Engineer: The target is acetone carboxylase from Actinomycetes, possibly just one domain of it.

Target sequence: MADSGPAETRCSRRDCRASATWALVWNNPKVHTPDRRKVWVACDEHREYLTSFLDARGFLREVTPMAEFEG

The starting binder is a nanobody: QVQLVETGGGLVQPGGSLKLSCAASGSSVADANVGWYRQAPGKQRELVATMNDYGVTYSEDSVKGRFTISRDNAKNTVYLQMNSLKPEDTAVYYCNAWWESRPGEEYWGQGTQVTVSS

Here is the predicted structure of the unmutated complex.
């Protein structure tokens, strides 16, 4: 299958070259305003790791498949 | 490679003060999210204070007004000024750093012991 490129977003994990399939919306409620929306994106392999990183700190707000993400 | 090294712990009487240092190498703390955590025996590690990459700080209620996080970018060092120490503050204190540009990467120091006892 040909890779057309422009819609493809790569996983945010350092040194990962896989296409991102998940959007992770987060903020740090202790230092950010409640409406601040920061986004990391993850492939299937790194989704759990990055989700756990954010969740352990209370930062995670949304985990959404990239196909459904309003970006 | 990023390394964090804590110093400044020790034995202190109630009401005393200590200043902890966290010297960083391998990356700049100027644009990092930095924090101090502590772990008392038999307890989970808990957040004490953080400073985001823009310098906005937060401290937990149990230490608010007594502990102050700061950083010196020229020395690549993060500090925790601890005043009015109580026996309940006895713990190993850990420095933590992570960068938004490096999702999922975080670094911890080895910890420094603080003991508050008569």
């Amino acid at each position: 299958m040909a890779d057309s490129g422009p819609a493809e977003t790569r996983c945010s994990r350092r040194d990962c070259r896989a296409s991102a399939t998940w959007a992770l919306v987060w903020n740090n409620p202790k230092v950010h305003t409640p409406d601040r929306r920061k986004v990391w994106v993850a492939c299937d392999e790194h989704r759990e790791y990055l989700t756990s990183f954010l969740d352990a700190r209370g930062f995670l707000r949304e985990v959404t498949p990239m196909a459904e993400f309003e970006g | 490679q990023v390394q964090l090294v804590e110093t400044g712990g020790g034995l202190v009487q109630p009401g005393g003060s200590l200043k902890l240092s966290c010297a960083a190498s391998g990356s700049s703390v100027a644009d990092a999210n930095v924090g101090w955590y502590r772990q008392a025996p038999g307890k989970q590690r808990e957040l004490v204070a953080t400073m985001n990459d823009y310098g906005v700080t937060y401290s937990e209620d149990s230490v608010k007004g007594r502990f102050t996080i700061s950083r010196d970018n020229a020395k690549n060092t993060v500090y925790l000024q601890m005043n009015s120490l109580k026996p309940e503050d006895t713990a190993v204190y850990y420095c933590n750093a992570w960068w938004e540009s490096r999702p999922g990467e975080e670094y911890w120091g080895q910890g420094t012991q603080v003991t508050v006892s008569s």

Where does it sit?

Analyst: Structures and outcomes here are all computed, with none confirmed by measurement. Numbering is sequential along each chain, without an antibody scheme. The target's site has a hydrophobic patch of W26, W40, L50, F53 and F59, along with the basic residues R13, R14, K30, R36, K38 and R57. The binder's CDR3 covers the patch, while CDR2 meets the target loop carrying K30 and V31.

Engineer: Does the T50V/N52I/E100A/P103D variant improve binding?

Analyst: No, it is a predicted regression. In the starting CDR3, E100 pairs with target K38, and P103 rests against target S12, W40 and L50. The variant has no reliable pose, and these four changes cannot be judged separately.

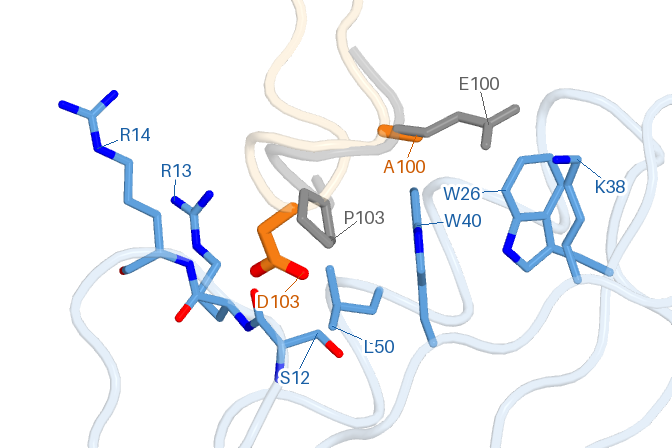
E100A and P103D are overlaid on the earlier pose near target K38, W40 and L50, with old side chains gray, new ones orange and target residues blue. The close-ups each come from a single predicted structure, whose polar contacts are dashed; the discussion ignores those that don't recur across predictions.

Engineer: What does P103D alone do to binding?

Analyst: It weakens predicted binding, and the binder's placement becomes uncertain. Proline offers a rigid, nonpolar ring to target W40 and L50, where a charged aspartate is probably costly to bury.

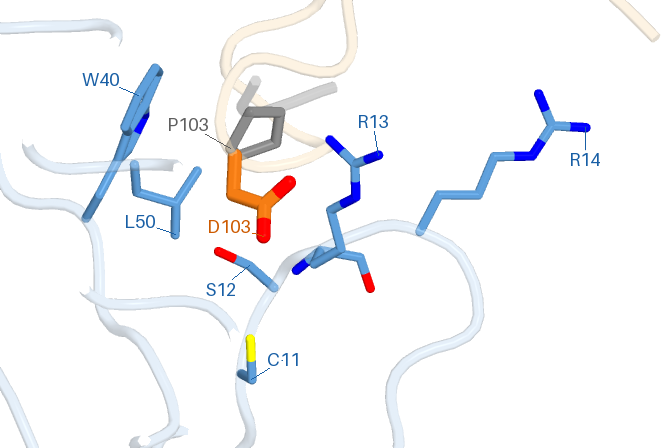
P103D is shown with target S12, W40 and L50.

Engineer: If N33I/N52D/V56L/R102E were adopted, would it be worth keeping?

Analyst: Yes, modelled binding improves, and this becomes the baseline. R102E removes a positive charge near target R14, though the glutamate hardly reaches it. CDR2 positions 52 and 56 still lean on target V31, and position 33 in CDR1 still lacks a steady partner. Relief of repulsion is plausible, but no single change can take the credit.

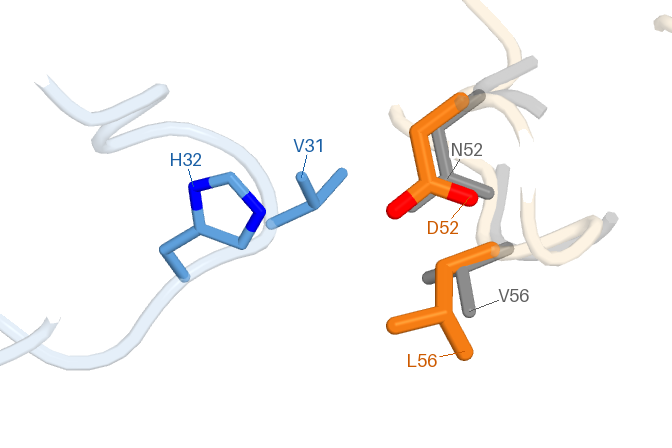
N52D and V56L appear beside target V31 and H32.

Engineer: Is G104T an improvement?

Analyst: No, a large regression is predicted. G104 in CDR3 makes a backbone hydrogen bond to Y49 on a target helix. With threonine no dependable pose emerges, perhaps because its branched side chain crowds that close approach.

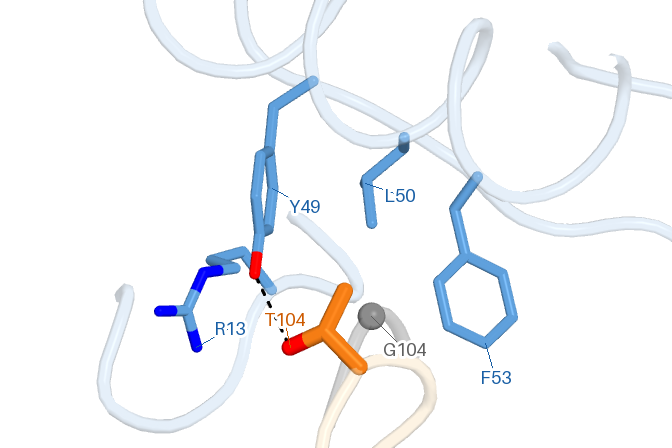
G104T is shown with target Y49, L50 and F53.

Engineer: What does G104D do?

Analyst: It sharply weakens computed binding. Despite the site's many positive charges, an acid here leaves the pose unresolved. The hydrogen bond to target Y49 may depend on glycine's small size or backbone freedom.

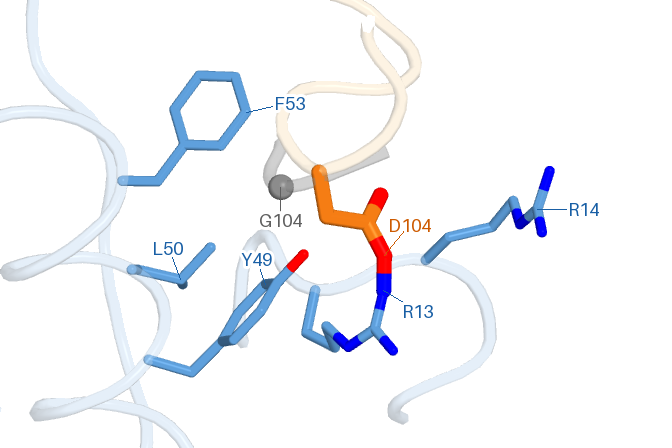
G104D appears near target R13, R14 and Y49.

Engineer: Would Y54D be worth keeping?

Analyst: Yes, predicted binding improves, so it joins the baseline. This CDR2 tyrosine only grazes target R36, whereas aspartate forms a salt bridge with it. Its neighbours gain too: D52 hydrogen-bonds to target H32, and D53 pairs with target K38. An acidic loop seems to complement this basic surface.

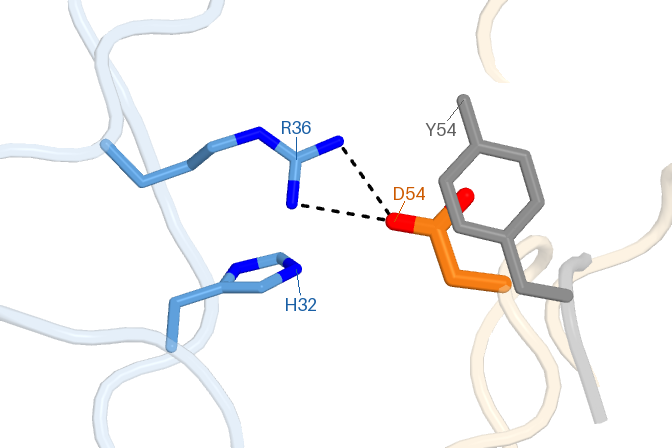
Y54D is drawn with target H32 and R36.

Engineer: Does G104R improve binding?

Analyst: No, predicted binding falls steeply, with no trustworthy pose to show the bond to target Y49. Neutral, acidic and basic replacements all fare badly, which suggests a constraint of space or backbone shape.

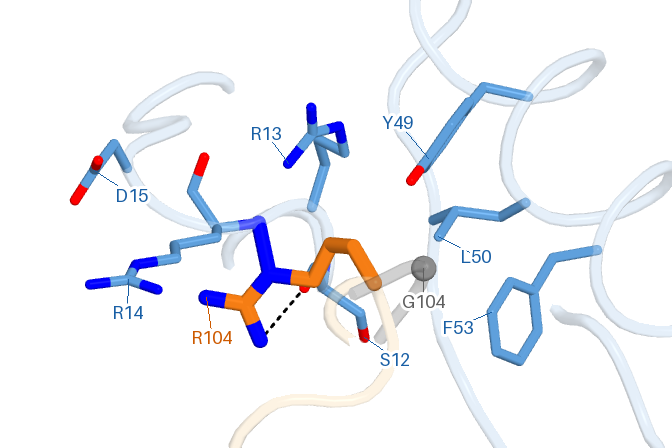
G104R is shown among target R13, Y49 and F53.

Engineer: What does I33E/D52N/L56V/E106D do to binding?

Analyst: It greatly weakens modelled binding. Position 52 loses its hydrogen bond to target H32, and P103 loses a backbone bond to target R13. E33 only brushes target N28, while V56 still meets target V31. The shorter D106 retains target F53 and R57. These modest shifts do not clearly explain so large a drop or single out a cause.

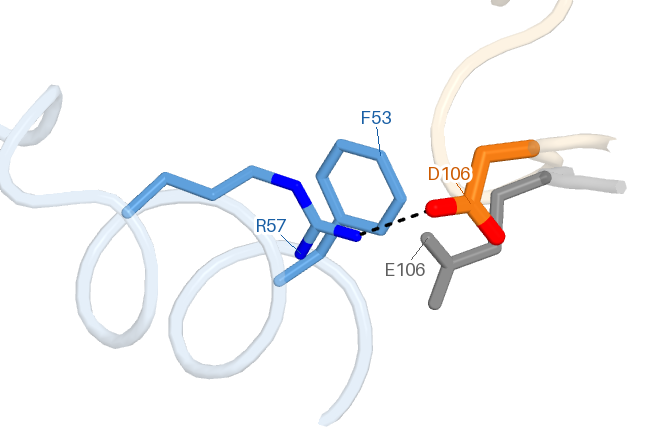
E106D appears with target F53 and R57.

Engineer: If E106K were adopted, would it be worth keeping?

Analyst: No, predicted binding declines severely. E106 in CDR3 lies against target F53 and forms a salt bridge with target R57. Lysine would bring like charges together, which may be why no convincing pose remains.

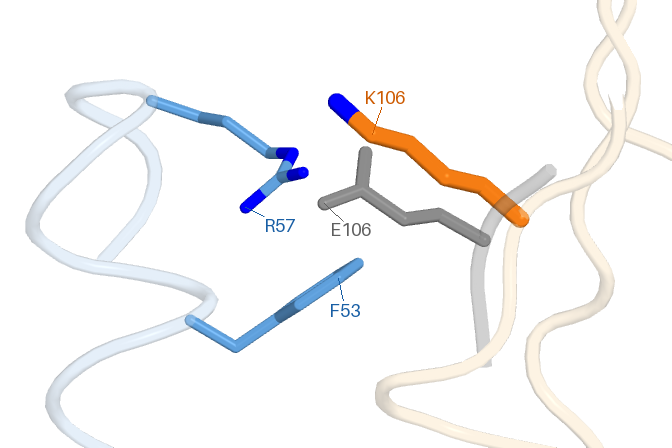
E106K is drawn beside target F53 and R57.

Engineer: Does D52Y represent an improvement?

Analyst: No, a computed regression. Tyrosine keeps contact with target V31 and adds target N28, but gives up the hydrogen bond to target H32. The salt bridges from binder D53 and D54 also vanish, as does P103's bond to target R13. The bulky ring may displace the acidic loop.

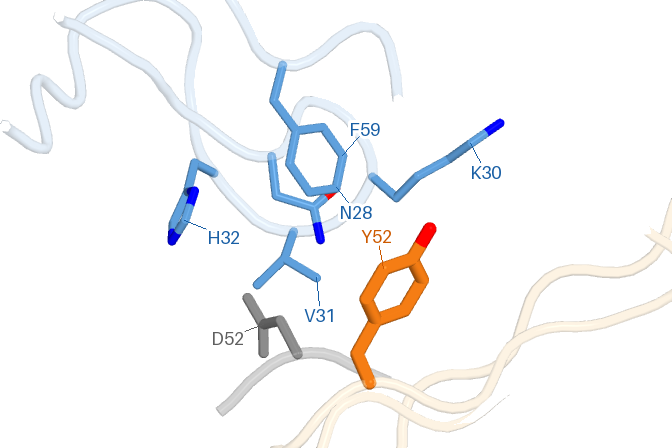
D52Y is shown with target N28, V31 and H32.

Engineer: What does E105D do?

Analyst: It strengthens predicted binding and enters the baseline. Both acids at this CDR3 position pair with target R13 and R14, and aspartate actually loses some packing against R13. The contacts do not explain the gain, though a shorter side chain may sacrifice less freedom on binding.

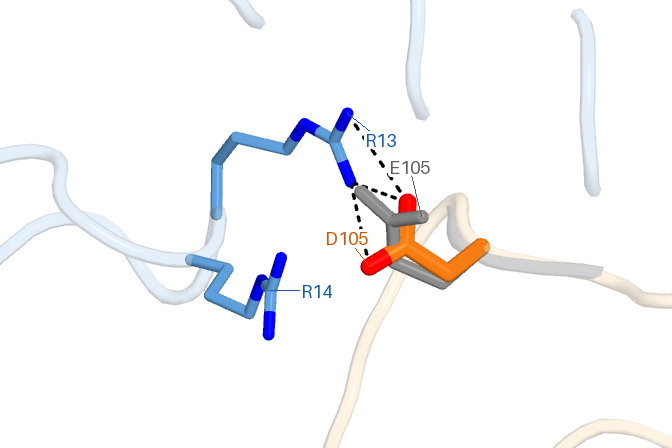
E105D appears with target R13 and R14.

Engineer: Would I33N/L56V/W98F/D105E be worth adopting?

Analyst: No, binding is expected to decline. E105 now pairs with target R13 but not R14, and N33 loses a faint contact with target W26. V56 still touches target V31, and F98 keeps tryptophan's aromatic partners. Undoing E105D probably contributes, but the changes are not isolated here.

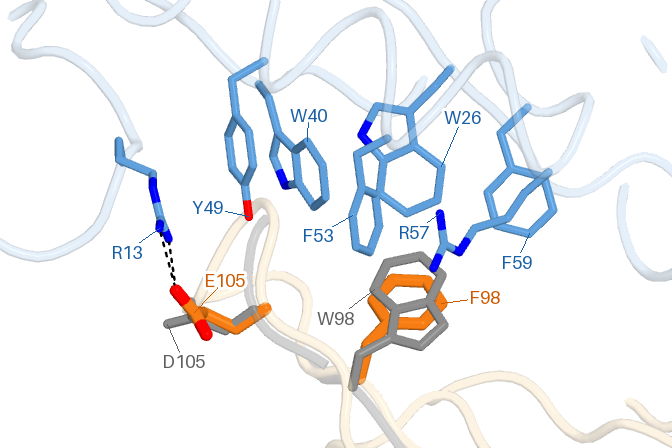
W98F and D105E are shown with target R13, W26, W40 and F53.

Engineer: Is W98D an improvement?

Analyst: No, it is a large predicted regression, without a reliable pose. W98 in CDR3 nestles among target W26, W40, F53 and F59. Aspartate would likely leave a gap and strand a charge among those rings.

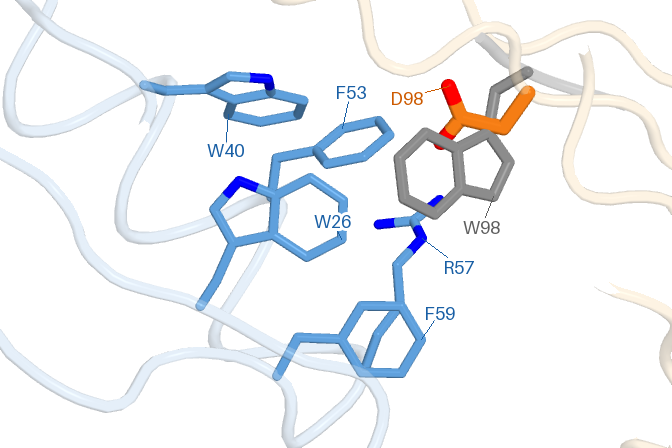
W98D is overlaid on the earlier pose among target W26, W40, F53 and F59.

Engineer: What does A30S do to binding?

Analyst: Nothing notable; computed binding holds steady. Neither side chain at this CDR1 position makes lasting contact with the target, and the baseline keeps alanine.

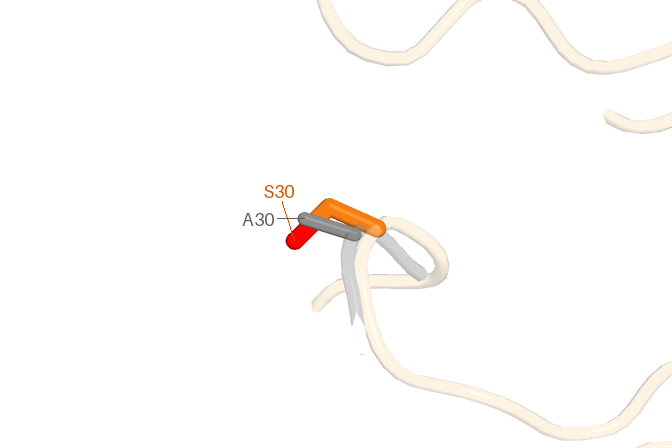
A30S is shown with no target residue close enough to draw.

Engineer: Would E106K be worth keeping on the present baseline?

Analyst: No, predicted binding again drops sharply and the pose is uncertain. Having D105 next door apparently does not compensate for reversing the charge that faces target R57.

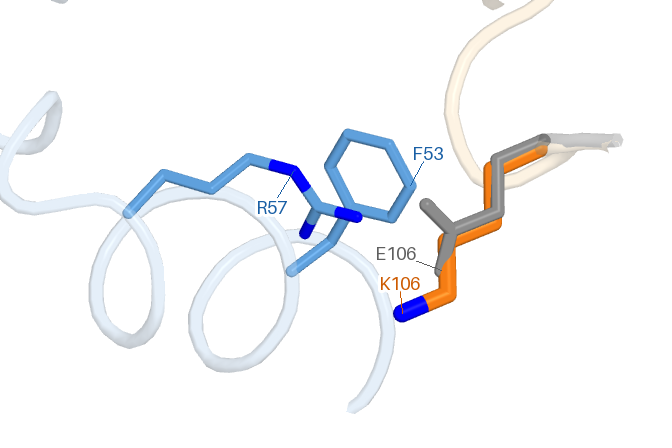
E106K appears next to target F53 and R57.

Engineer: Does Y58Q improve binding?

Analyst: No, a regression is predicted. Y58 in CDR2 both lies against target K30 and hydrogen-bonds to it. Glutamine keeps the contact but loses the bond, suggesting that the rigid ring positions its polar group better.

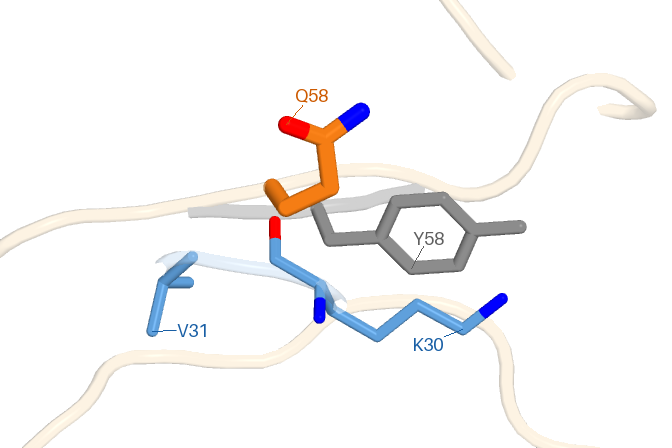
Y58Q is drawn with target K30 and V31.

Engineer: What does W98F do by itself?

Analyst: It strengthens modelled binding and is carried into the baseline. Phenylalanine keeps target W26, W40, F53 and F59 and adds target R57. Binder I33 settles against target W26, while D52 shifts from target V31 to H32 and pairs with target K38, which loses its salt bridge to binder E100. The smaller ring may allow a closer fit, a benefit hidden in the earlier combination.

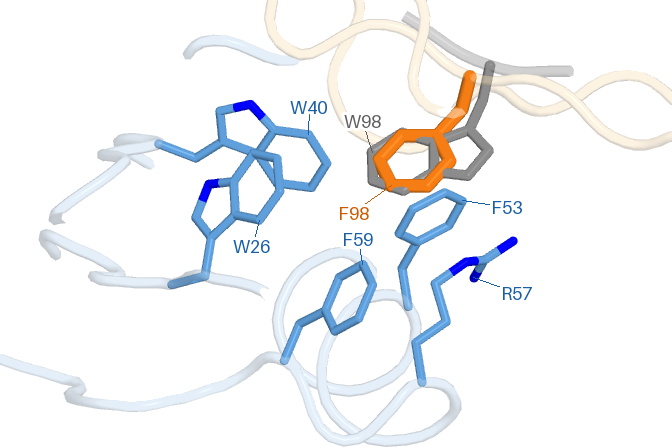
W98F is shown among target W26, W40, F53, R57 and F59.

Engineer: If D53K were adopted, would it be worth keeping?

Analyst: No, computed binding declines greatly. D53 forms salt bridges with target R36 and K38. Lysine forfeits them and puts a positive charge near K38, probably repelling it. D52 also loses its pairing with target K38, and D54 its hydrogen bond to target H32.

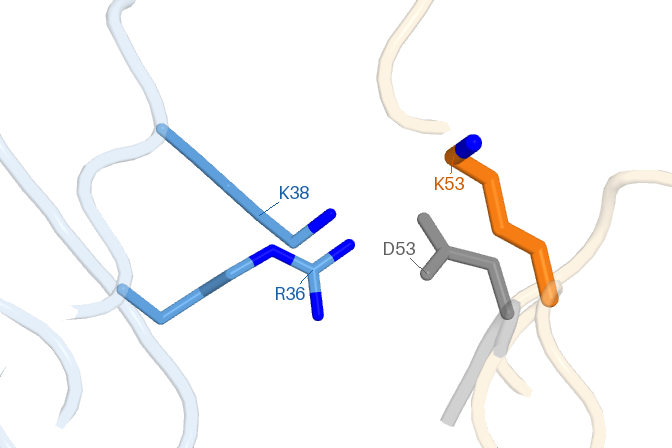
D53K appears beside target R36 and K38.

Engineer: Is T57V an improvement?

Analyst: No; predicted binding is neither better nor worse. Either residue at this CDR2 position only skims target V31. Binder D53 loses its salt bridge to target R36 at no evident cost, and the baseline retains threonine.

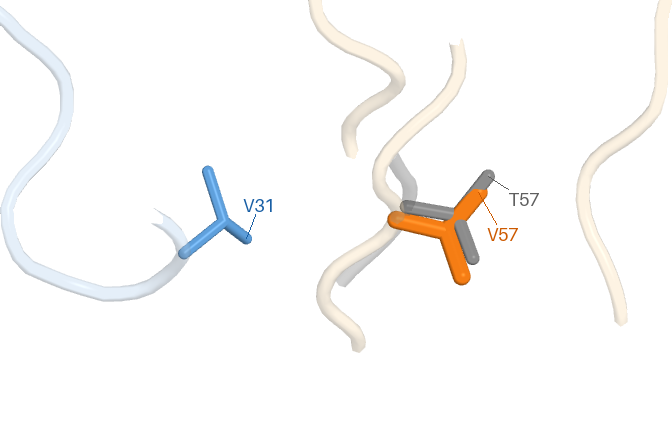
T57V is drawn with target V31.

Engineer: Which design comes out best overall?

Analyst: The one carrying N33I/N52D/Y54D/V56L/W98F/R102E/E105D. It is predicted to bind far better than the start, with a confidently modelled interface.

Its sequence is: QVQLVETGGGLVQPGGSLKLSCAASGSSVADAIVGWYRQAPGKQRELVATMDDDGLTYSEDSVKGRFTISRDNAKNTVYLQMNSLKPEDTAVYYCNAFWESEPGDEYWGQGTQVTVSS

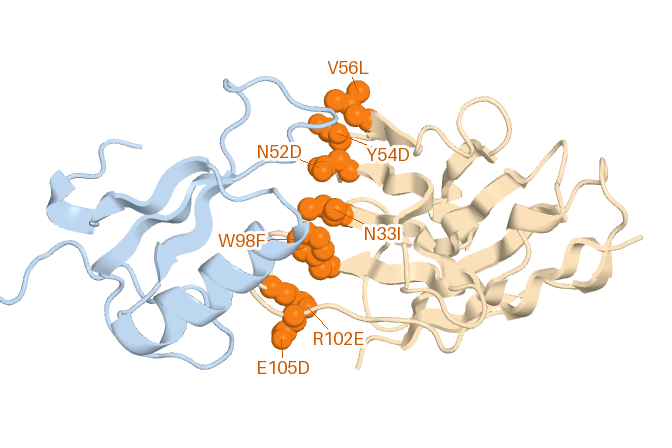
The whole final complex shows the target in pale blue and the binder in pale orange, with side chains that differ from the start as orange spheres.

Engineer: What does this target want from a binder?

Analyst: The predictions favor a snug hydrophobic contact flanked by acids. In CDR3, that means an aromatic residue at 98, preferably phenylalanine, for the target's aromatic patch, proline at 103 against target W40 and L50, and glycine at 104 beside target Y49. Aspartate is preferred at 105 for target R13 and R14, and glutamate at 106 suits target R57. Binder E100 makes a backbone bond to target W40, though it is never changed alone.

In CDR2, they favor aspartates at 52, 53 and 54, facing target H32, R36 and K38, and tyrosine at 58 for target K30. Binder I33 and L56 supply nonpolar contacts with target W26 and V31, but their individual value is unresolved.

They disfavor positive charge at 53 or 106, a bulky ring at 52, and replacing glycine at 104. Even on this basic site, acids are favored only in the right places: aspartate at 98, 103 or 104 weakens predicted binding.